User: The target is a bacterial SRPBCC family protein.

Target sequence: MVTWHEEKRLDVPIEEAWHIFDRDRLQRLIPGVVQHEVIERKPGVVGSTYRQTYMQGNRLETYIVTDLAYTNQPDFKQNTIGFTLAKIFKLEMTFTLKRLDEKSCQLIYTGKNEGANFVGRSLLSLGGERETEKIVQELLRRVEEEASQLRT

Starting minibinder: MTQEEAEERFLSLLKEIIESKKEGNEEEAVDALKEALEIINDNKIIKEAFNEQSKKYDRFAKVLKKNPEELDESDVEIFLEFFDELSGYYFGL

Folding the sequences together gives this model.
Amino acid sequence: MVTWHEEKRLDVPIEEAWHIFDRDRLQRLIPGVVQHEVIERKPGVVGSTYRQTYMQGNRLETYIVTDLAYTNQPDFKQNTIGFTLAKIFKLEMTFTLKRLDEKSCQLIYTGKNEGANFVGRSLLSLGGERETEKIVQELLRRVEEEASQLRT
Amino acid sequence: MTQEEAEERFLSLLKEIIESKKEGNEEEAVDALKEALEIINDNKIIKEAFNEQSKKYDRFAKVLKKNPEELDESDVEIFLEFFDELSGYYFGL
């Protein structure tokens, strides 16, 4: 199992920053996702489902993303999603914003990859931490790009 | 052998294959691959996981079906390429 915890200050008001993590636009943040479609929106968010398509080389993998937890308060916003990729990785990701002041907030990005079977667990043991770090840093970079556009 | 022992032994062999390949010890890498394939073939859970993934990787599927005594250095390369290709599915969002 690989886990991560990263924090980043965003120089954007929390209400504006939360739109970066809009569930309808998750593909803008997720490296390799080439398609994202809403299947079902539920009142209260939890249990909402989305179909995503991930491209690896010339191979496409399609999977269902589920909203597992959701909170939207003026000073604290959080969304957890879960899915299984290619039958080898079981992922859970949490995006948290905490208000710092009227013009800024703190992003906390956490998650885990458990491996869905022995092949996935073998991959994670070979270098899953290093590869996860690269992907996590790419997501943070995309978030900053979105935040920068909101400031202009 | 317990399921946990089989999985631990396989991971040890996988690391041994990688290290032997890097050191140019090709016979040792082939020997480690032979034992790794025996574990795959003798363990239902491990076998099913690799068979499922091999459906999309024809070269790897051929290695899984080879007689272990006929394995060579090119089979080691194909075996390791499988893990390298799957590493593109790391999803640390």

All structures and binding effects here are computed predictions, not measurements.

Is the binder edit Y57L beneficial for engaging the target?

Advisor: No, it is predicted to be strongly detrimental. The binder's loop residue Tyr57 rests against target Arg59, whereas leucine finds no lasting partner. Neighbouring Lys56 also loses its backbone hydrogen bond to that arginine. The starting design remains the incumbent, the best so far.

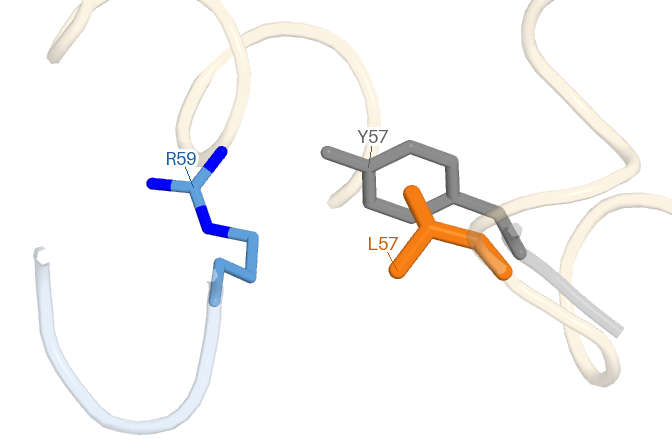
Y57L beside target Arg59, with the old side chain gray, the new one orange and target residues blue. In every panel, a dashed line is a polar contact in that particular model; the text follows the consensus of the predictions, so the two can differ.

User: Is binding preserved with F83K?

Advisor: No, predicted binding is reduced, so the edit is dropped. In helix 5, binder Phe83 touches target Leu123 and Leu126; lysine reaches only Leu123. These greasy side chains probably suit a ring better than a charge.

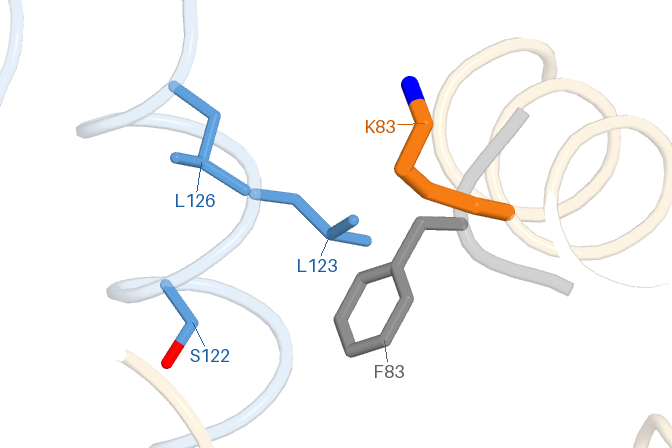
F83K with target Ser122, Leu123 and Leu126.

User: Does Y90M tighten or loosen the complex?

Advisor: It tightens the modelled complex and joins the incumbent. Methionine keeps this helix 5 position against target Phe89, Leu123, Leu124, Gly128 and Glu131. Tyrosine's hydrogen bond to the Leu123 backbone gives way to one from the binder backbone to target Asn113. A flexible, nonpolar chain may fit this largely hydrophobic site more easily.

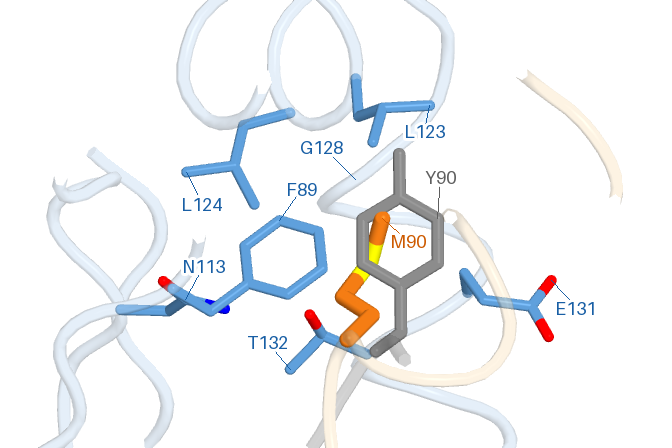
Y90M among target Phe89, Asn113, Leu123, Leu124 and Glu131.

User: Does binding drop with L93Q?

Advisor: Yes, predicted binding drops, and leucine stays. The incumbent's terminal Leu93 has no stable contact, and glutamine only grazes target Gln56. The cost may be indirect, as binder Met90 loses its bond to target Asn113.

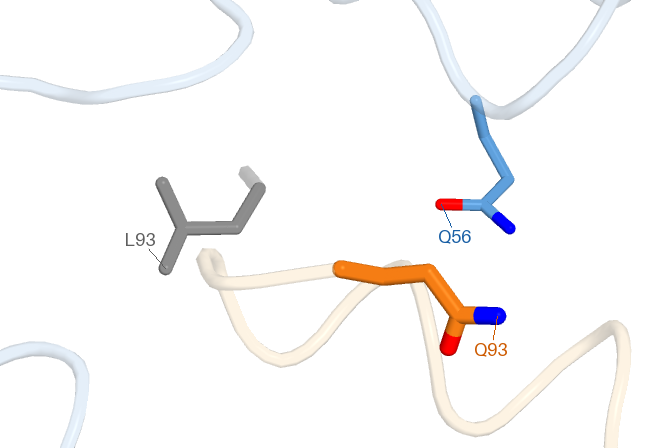
L93Q near target Gln56, with the old binder superimposed on the new pose.

User: Can F50H be regarded as beneficial?

Advisor: No, it is computed to be detrimental and is discarded. Both rings reach from helix 3 to target Phe118 and Val119, but the more polar histidine is probably a poorer match for that hydrophobic pair.

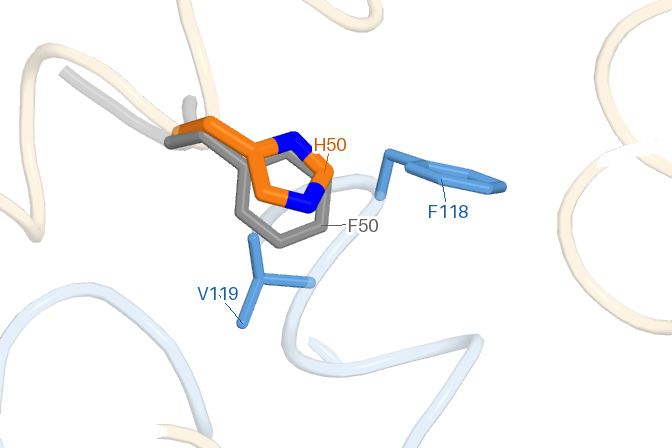
F50H against target Phe118 and Val119.

User: Is binding preserved with S87G, M90L and G92F together?

Advisor: Yes, it is essentially preserved in the prediction, and the incumbent stands. In helix 5, position 87 still just brushes target Leu123, while Leu90 keeps only target Phe89 and Glu131. Binder Phe92 gains broad contact, including target Ile30, Tyr54, Tyr63 and Phe83. Gains and losses may cancel.

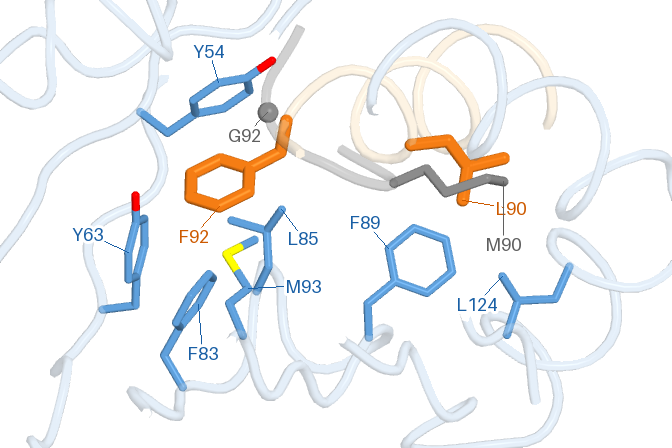
M90L and G92F with target Tyr54, Tyr63, Phe83 and Phe89.

User: Do E7K, I46N and A49Q tighten or loosen the complex?

Advisor: They loosen the modelled complex greatly and are discarded. In the incumbent, Glu7 in helix 1 forms a salt bridge with target Arg121, while Ile46 and Ala49 in helix 3 touch target Phe118 and Asn117, respectively. Charge reversal and lost hydrophobic packing are plausible causes, but the variant cannot be placed reliably.

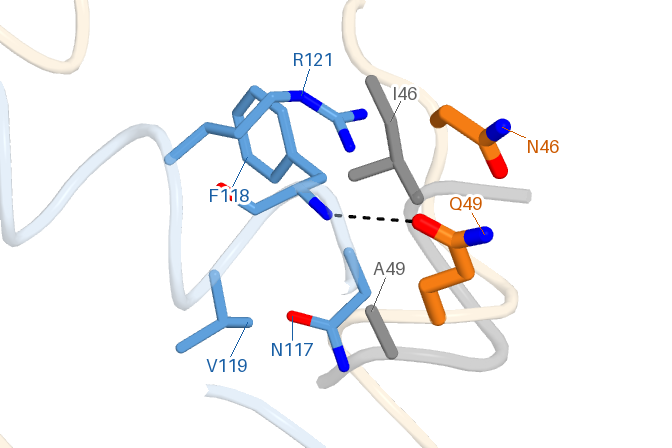
A49Q and I46N with target Asn117, Phe118, Val119 and Arg121.

User: Does binding drop with S74A, F83K and M90Y?

Advisor: Yes, predicted binding drops steeply, so none is kept. Binder position 74 has no lasting contact either way, Lys83 still meets target Leu123, and Tyr90 retains only target Phe89 and Leu124. Earlier rounds disfavor both Lys83 and Tyr90, though their shares here are unknown.

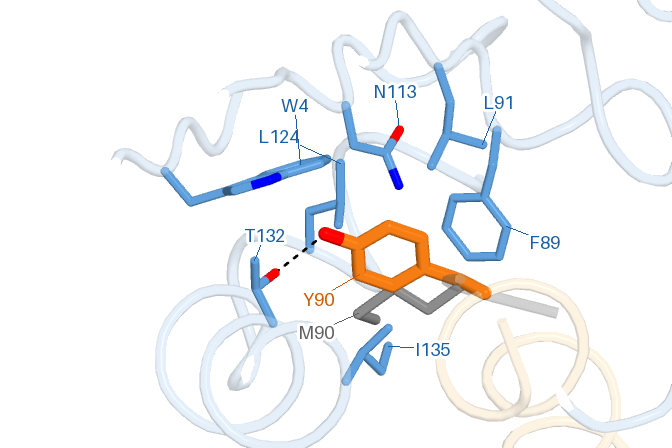
M90Y with target Phe89, Asn113 and Leu124.

User: Are K56L, L86D and Y89F beneficial together?

Advisor: No, they are predicted to be highly detrimental and are rejected. Leucine cannot form binder Lys56's salt bridge to target Glu61, aspartate puts charge where binder Leu86 meets target Ile88, and binder Tyr89 loses its hydroxyl. With no trustworthy pose, these explanations remain tentative.

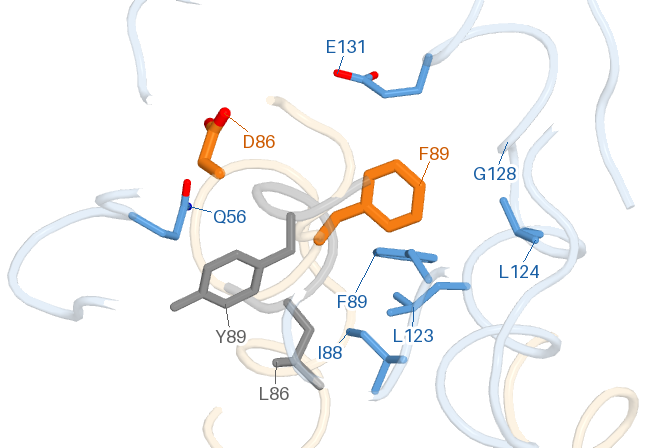
Y89F and L86D, overlaid on the earlier design's pose, near target Gln56, Ile88 and Phe89.

User: Is binding preserved with Y89V alone?

Advisor: No, predicted binding is greatly reduced, so tyrosine stays. From helix 5, Tyr89 spans target Tyr54, Gln56, Glu61, Leu85, Ala86 and Phe89. Valine touches only target Arg59 and Leu85, and seems too small to cover this mixed aromatic and polar surface.

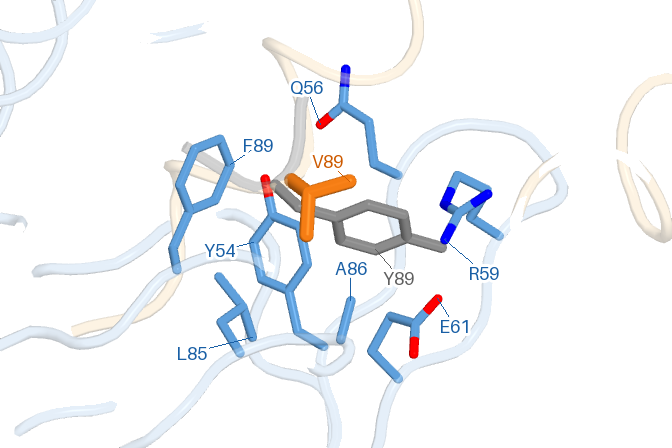
Y89V among target Tyr54, Arg59, Glu61, Leu85 and Phe89.

User: Does L86V tighten or loosen the complex?

Advisor: Neither; modelled binding is about the same, and the incumbent stands. Valine keeps this helix 5 contact with target Ile88 and adds Leu123, suggesting that a smaller hydrophobic residue suffices.

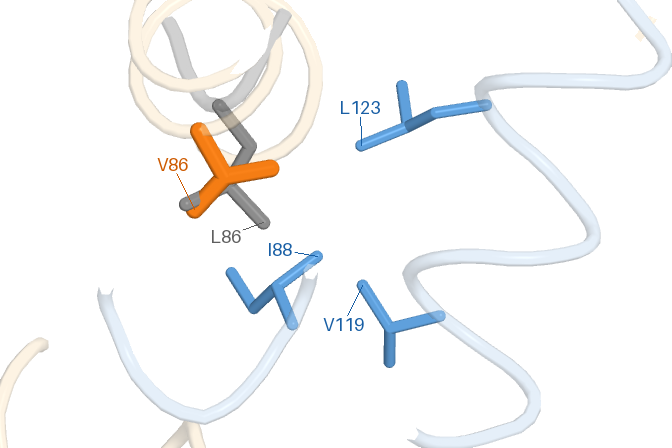
L86V with target Ile88, Val119 and Leu123.

User: Judge A49W, K56N and G88T: does binding drop?

Advisor: Yes, sharply in the prediction, so all are dropped. Binder Trp49 meets target Ile88 and Val119 instead of Asn117. Binder Asn56 loses lysine's links to target Arg59 and Glu61, while Thr88 trades glycine's backbone bond to target Tyr54 for contact with Gln56. The lost polar links may outweigh the new packing.

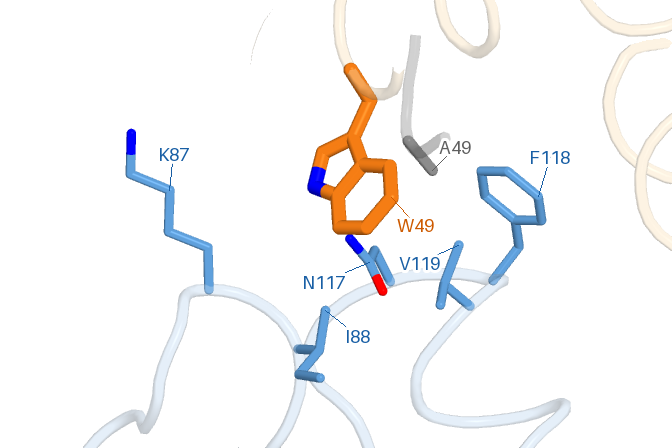
A49W near target Lys87, Ile88, Asn117 and Val119.

User: Is combining A49L, F83Y and Y89E beneficial?

Advisor: No, it is predicted to be very detrimental, and the incumbent stays. Binder positions 49 and 83 keep their partners, target Asn117 and Leu123. Binder Glu89 hydrogen-bonds to target Tyr54 but lies close to target Glu61, so charge repulsion may contribute.

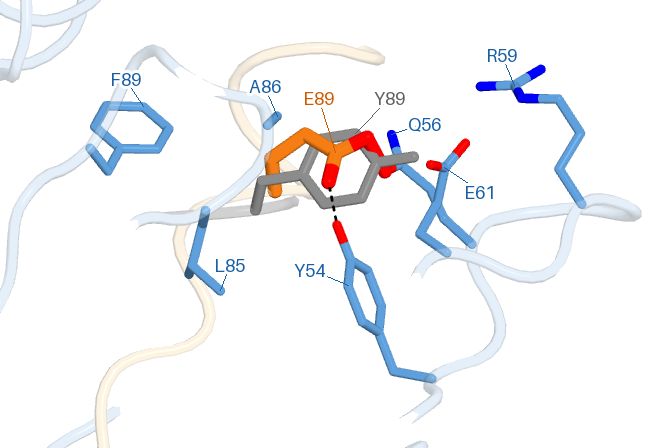
Y89E with target Tyr54, Gln56, Glu61 and Phe89.

User: Is binding preserved with R59D, S74E and F83Y?

Advisor: It is preserved and improved in the prediction, and all three enter the incumbent. Binder positions 59, in helix 4, and 74, in helix 5, make no persistent contact before or after. Where phenylalanine touches only target Leu123, Tyr83 also reaches Leu126 and hydrogen-bonds to Ser122. That plausibly explains the gain, but this round does not isolate it.

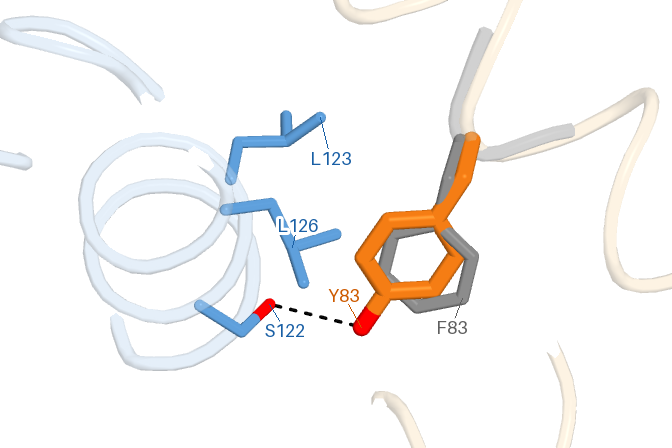
F83Y with target Ser122, Leu123 and Leu126.

User: Do E7P, Y83W and E85T tighten or loosen the complex?

Advisor: They loosen the modelled complex severely and are not kept. The salt bridges from binder Glu7 to target Arg121 and binder Glu85 to target Arg59 vanish. Tryptophan loses the hydrogen bond to target Ser122 and the Leu126 contact, and proline may also disturb helix 1.

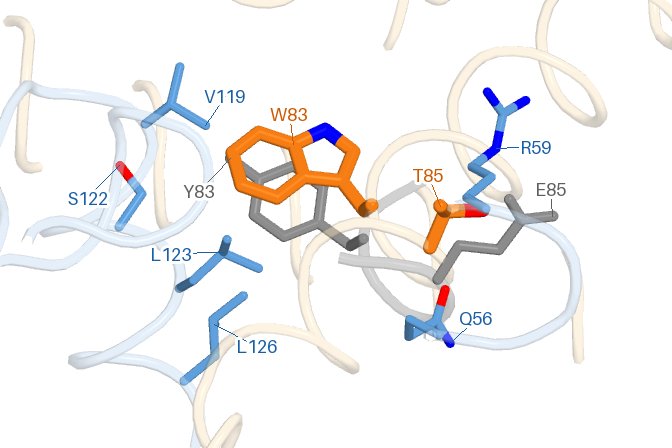
Y83W and E85T with target Arg59, Ser122, Leu123 and Leu126.

User: Does binding drop with L11V?

Advisor: No, predicted binding holds roughly steady, and the incumbent keeps leucine. Both residues reach from helix 1 to target Phe118, Ser122 and Ser125, so the extra carbon appears to matter little.

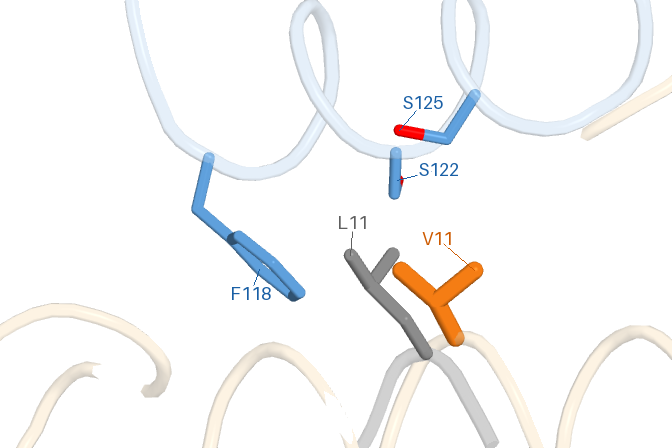
L11V against target Phe118, Ser122 and Ser125.

User: Can E7D, L86V and Y89I be regarded as beneficial?

Advisor: No, they are computed to be strongly detrimental and are rejected. The shorter Asp7 loses the bridge to target Arg121, and binder Ile89 misses target Gln56, Glu61 and Ile88. Binder Val86 keeps its partners and is tolerated alone in an earlier round, so the other two are likelier causes.

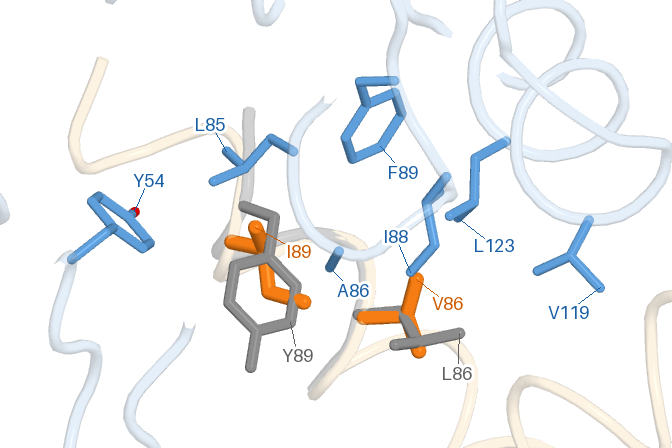
Y89I and L86V with target Tyr54, Leu85, Ile88 and Leu123.

User: Is binding preserved with K15F, Y57F and Y89R?

Advisor: No, predicted binding is much reduced, and the incumbent stands. Binder position 15, in helix 1, loses target Leu126, and position 57 loses target Arg59. Binder Arg89 forms a salt bridge with target Glu61, but gives up tyrosine's broad packing and approaches target Arg59, which probably repels it.

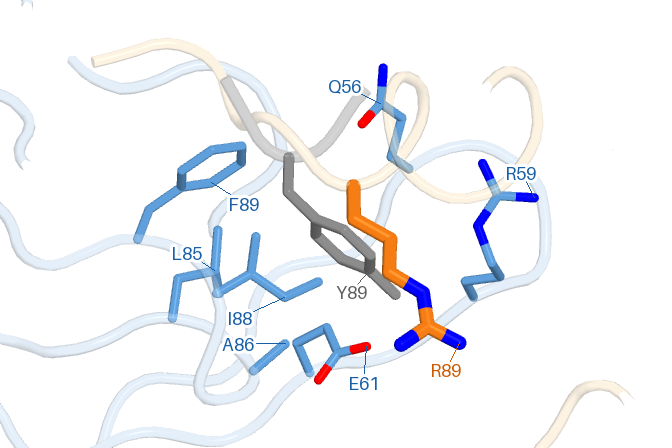
Y89R near target Gln56, Arg59, Glu61 and Phe89.

User: Which design is best overall?

Advisor: The one carrying Y90M, R59D, S74E and F83Y. It is predicted to bind far better than the start, with a confidently modelled interface.

Final sequence: MTQEEAEERFLSLLKEIIESKKEGNEEEAVDALKEALEIINDNKIIKEAFNEQSKKYDDFAKVLKKNPEELDEEDVEIFLEFYDELSGYMFGL

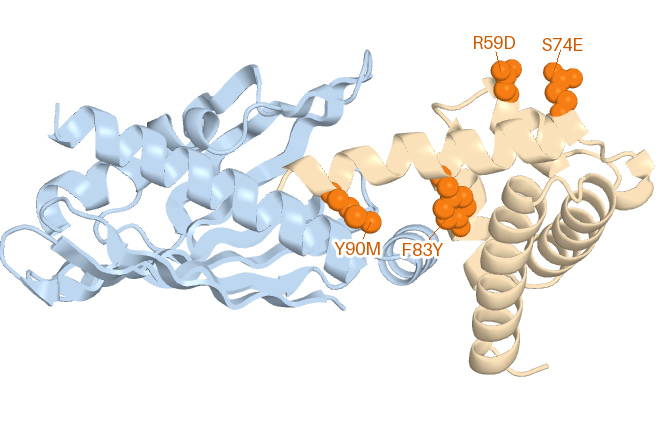
The whole final complex, target pale blue and binder pale orange, with side chains that differ from the start as orange spheres.

User: What does this target want from a binder?

Advisor: The predictions favor hydrophobic packing edged by polar links. Binder helix 5 supplies much of it: a broad aromatic Tyr89, a flexible Met90, leucine or valine at 86, and probably Tyr83 to reach target Ser122. Binder Phe50 and leucine or valine at 11 cover target Phe118, while binder Tyr57 rests on target Arg59.

The favored designs also pair binder Glu7, Lys56 and Glu85 with target Arg121, Glu61 and Arg59, respectively, though these positions change only in combinations. The predictions argue against small or charged residues at binder position 89, lysine at 83, histidine at 50 and leucine at 57.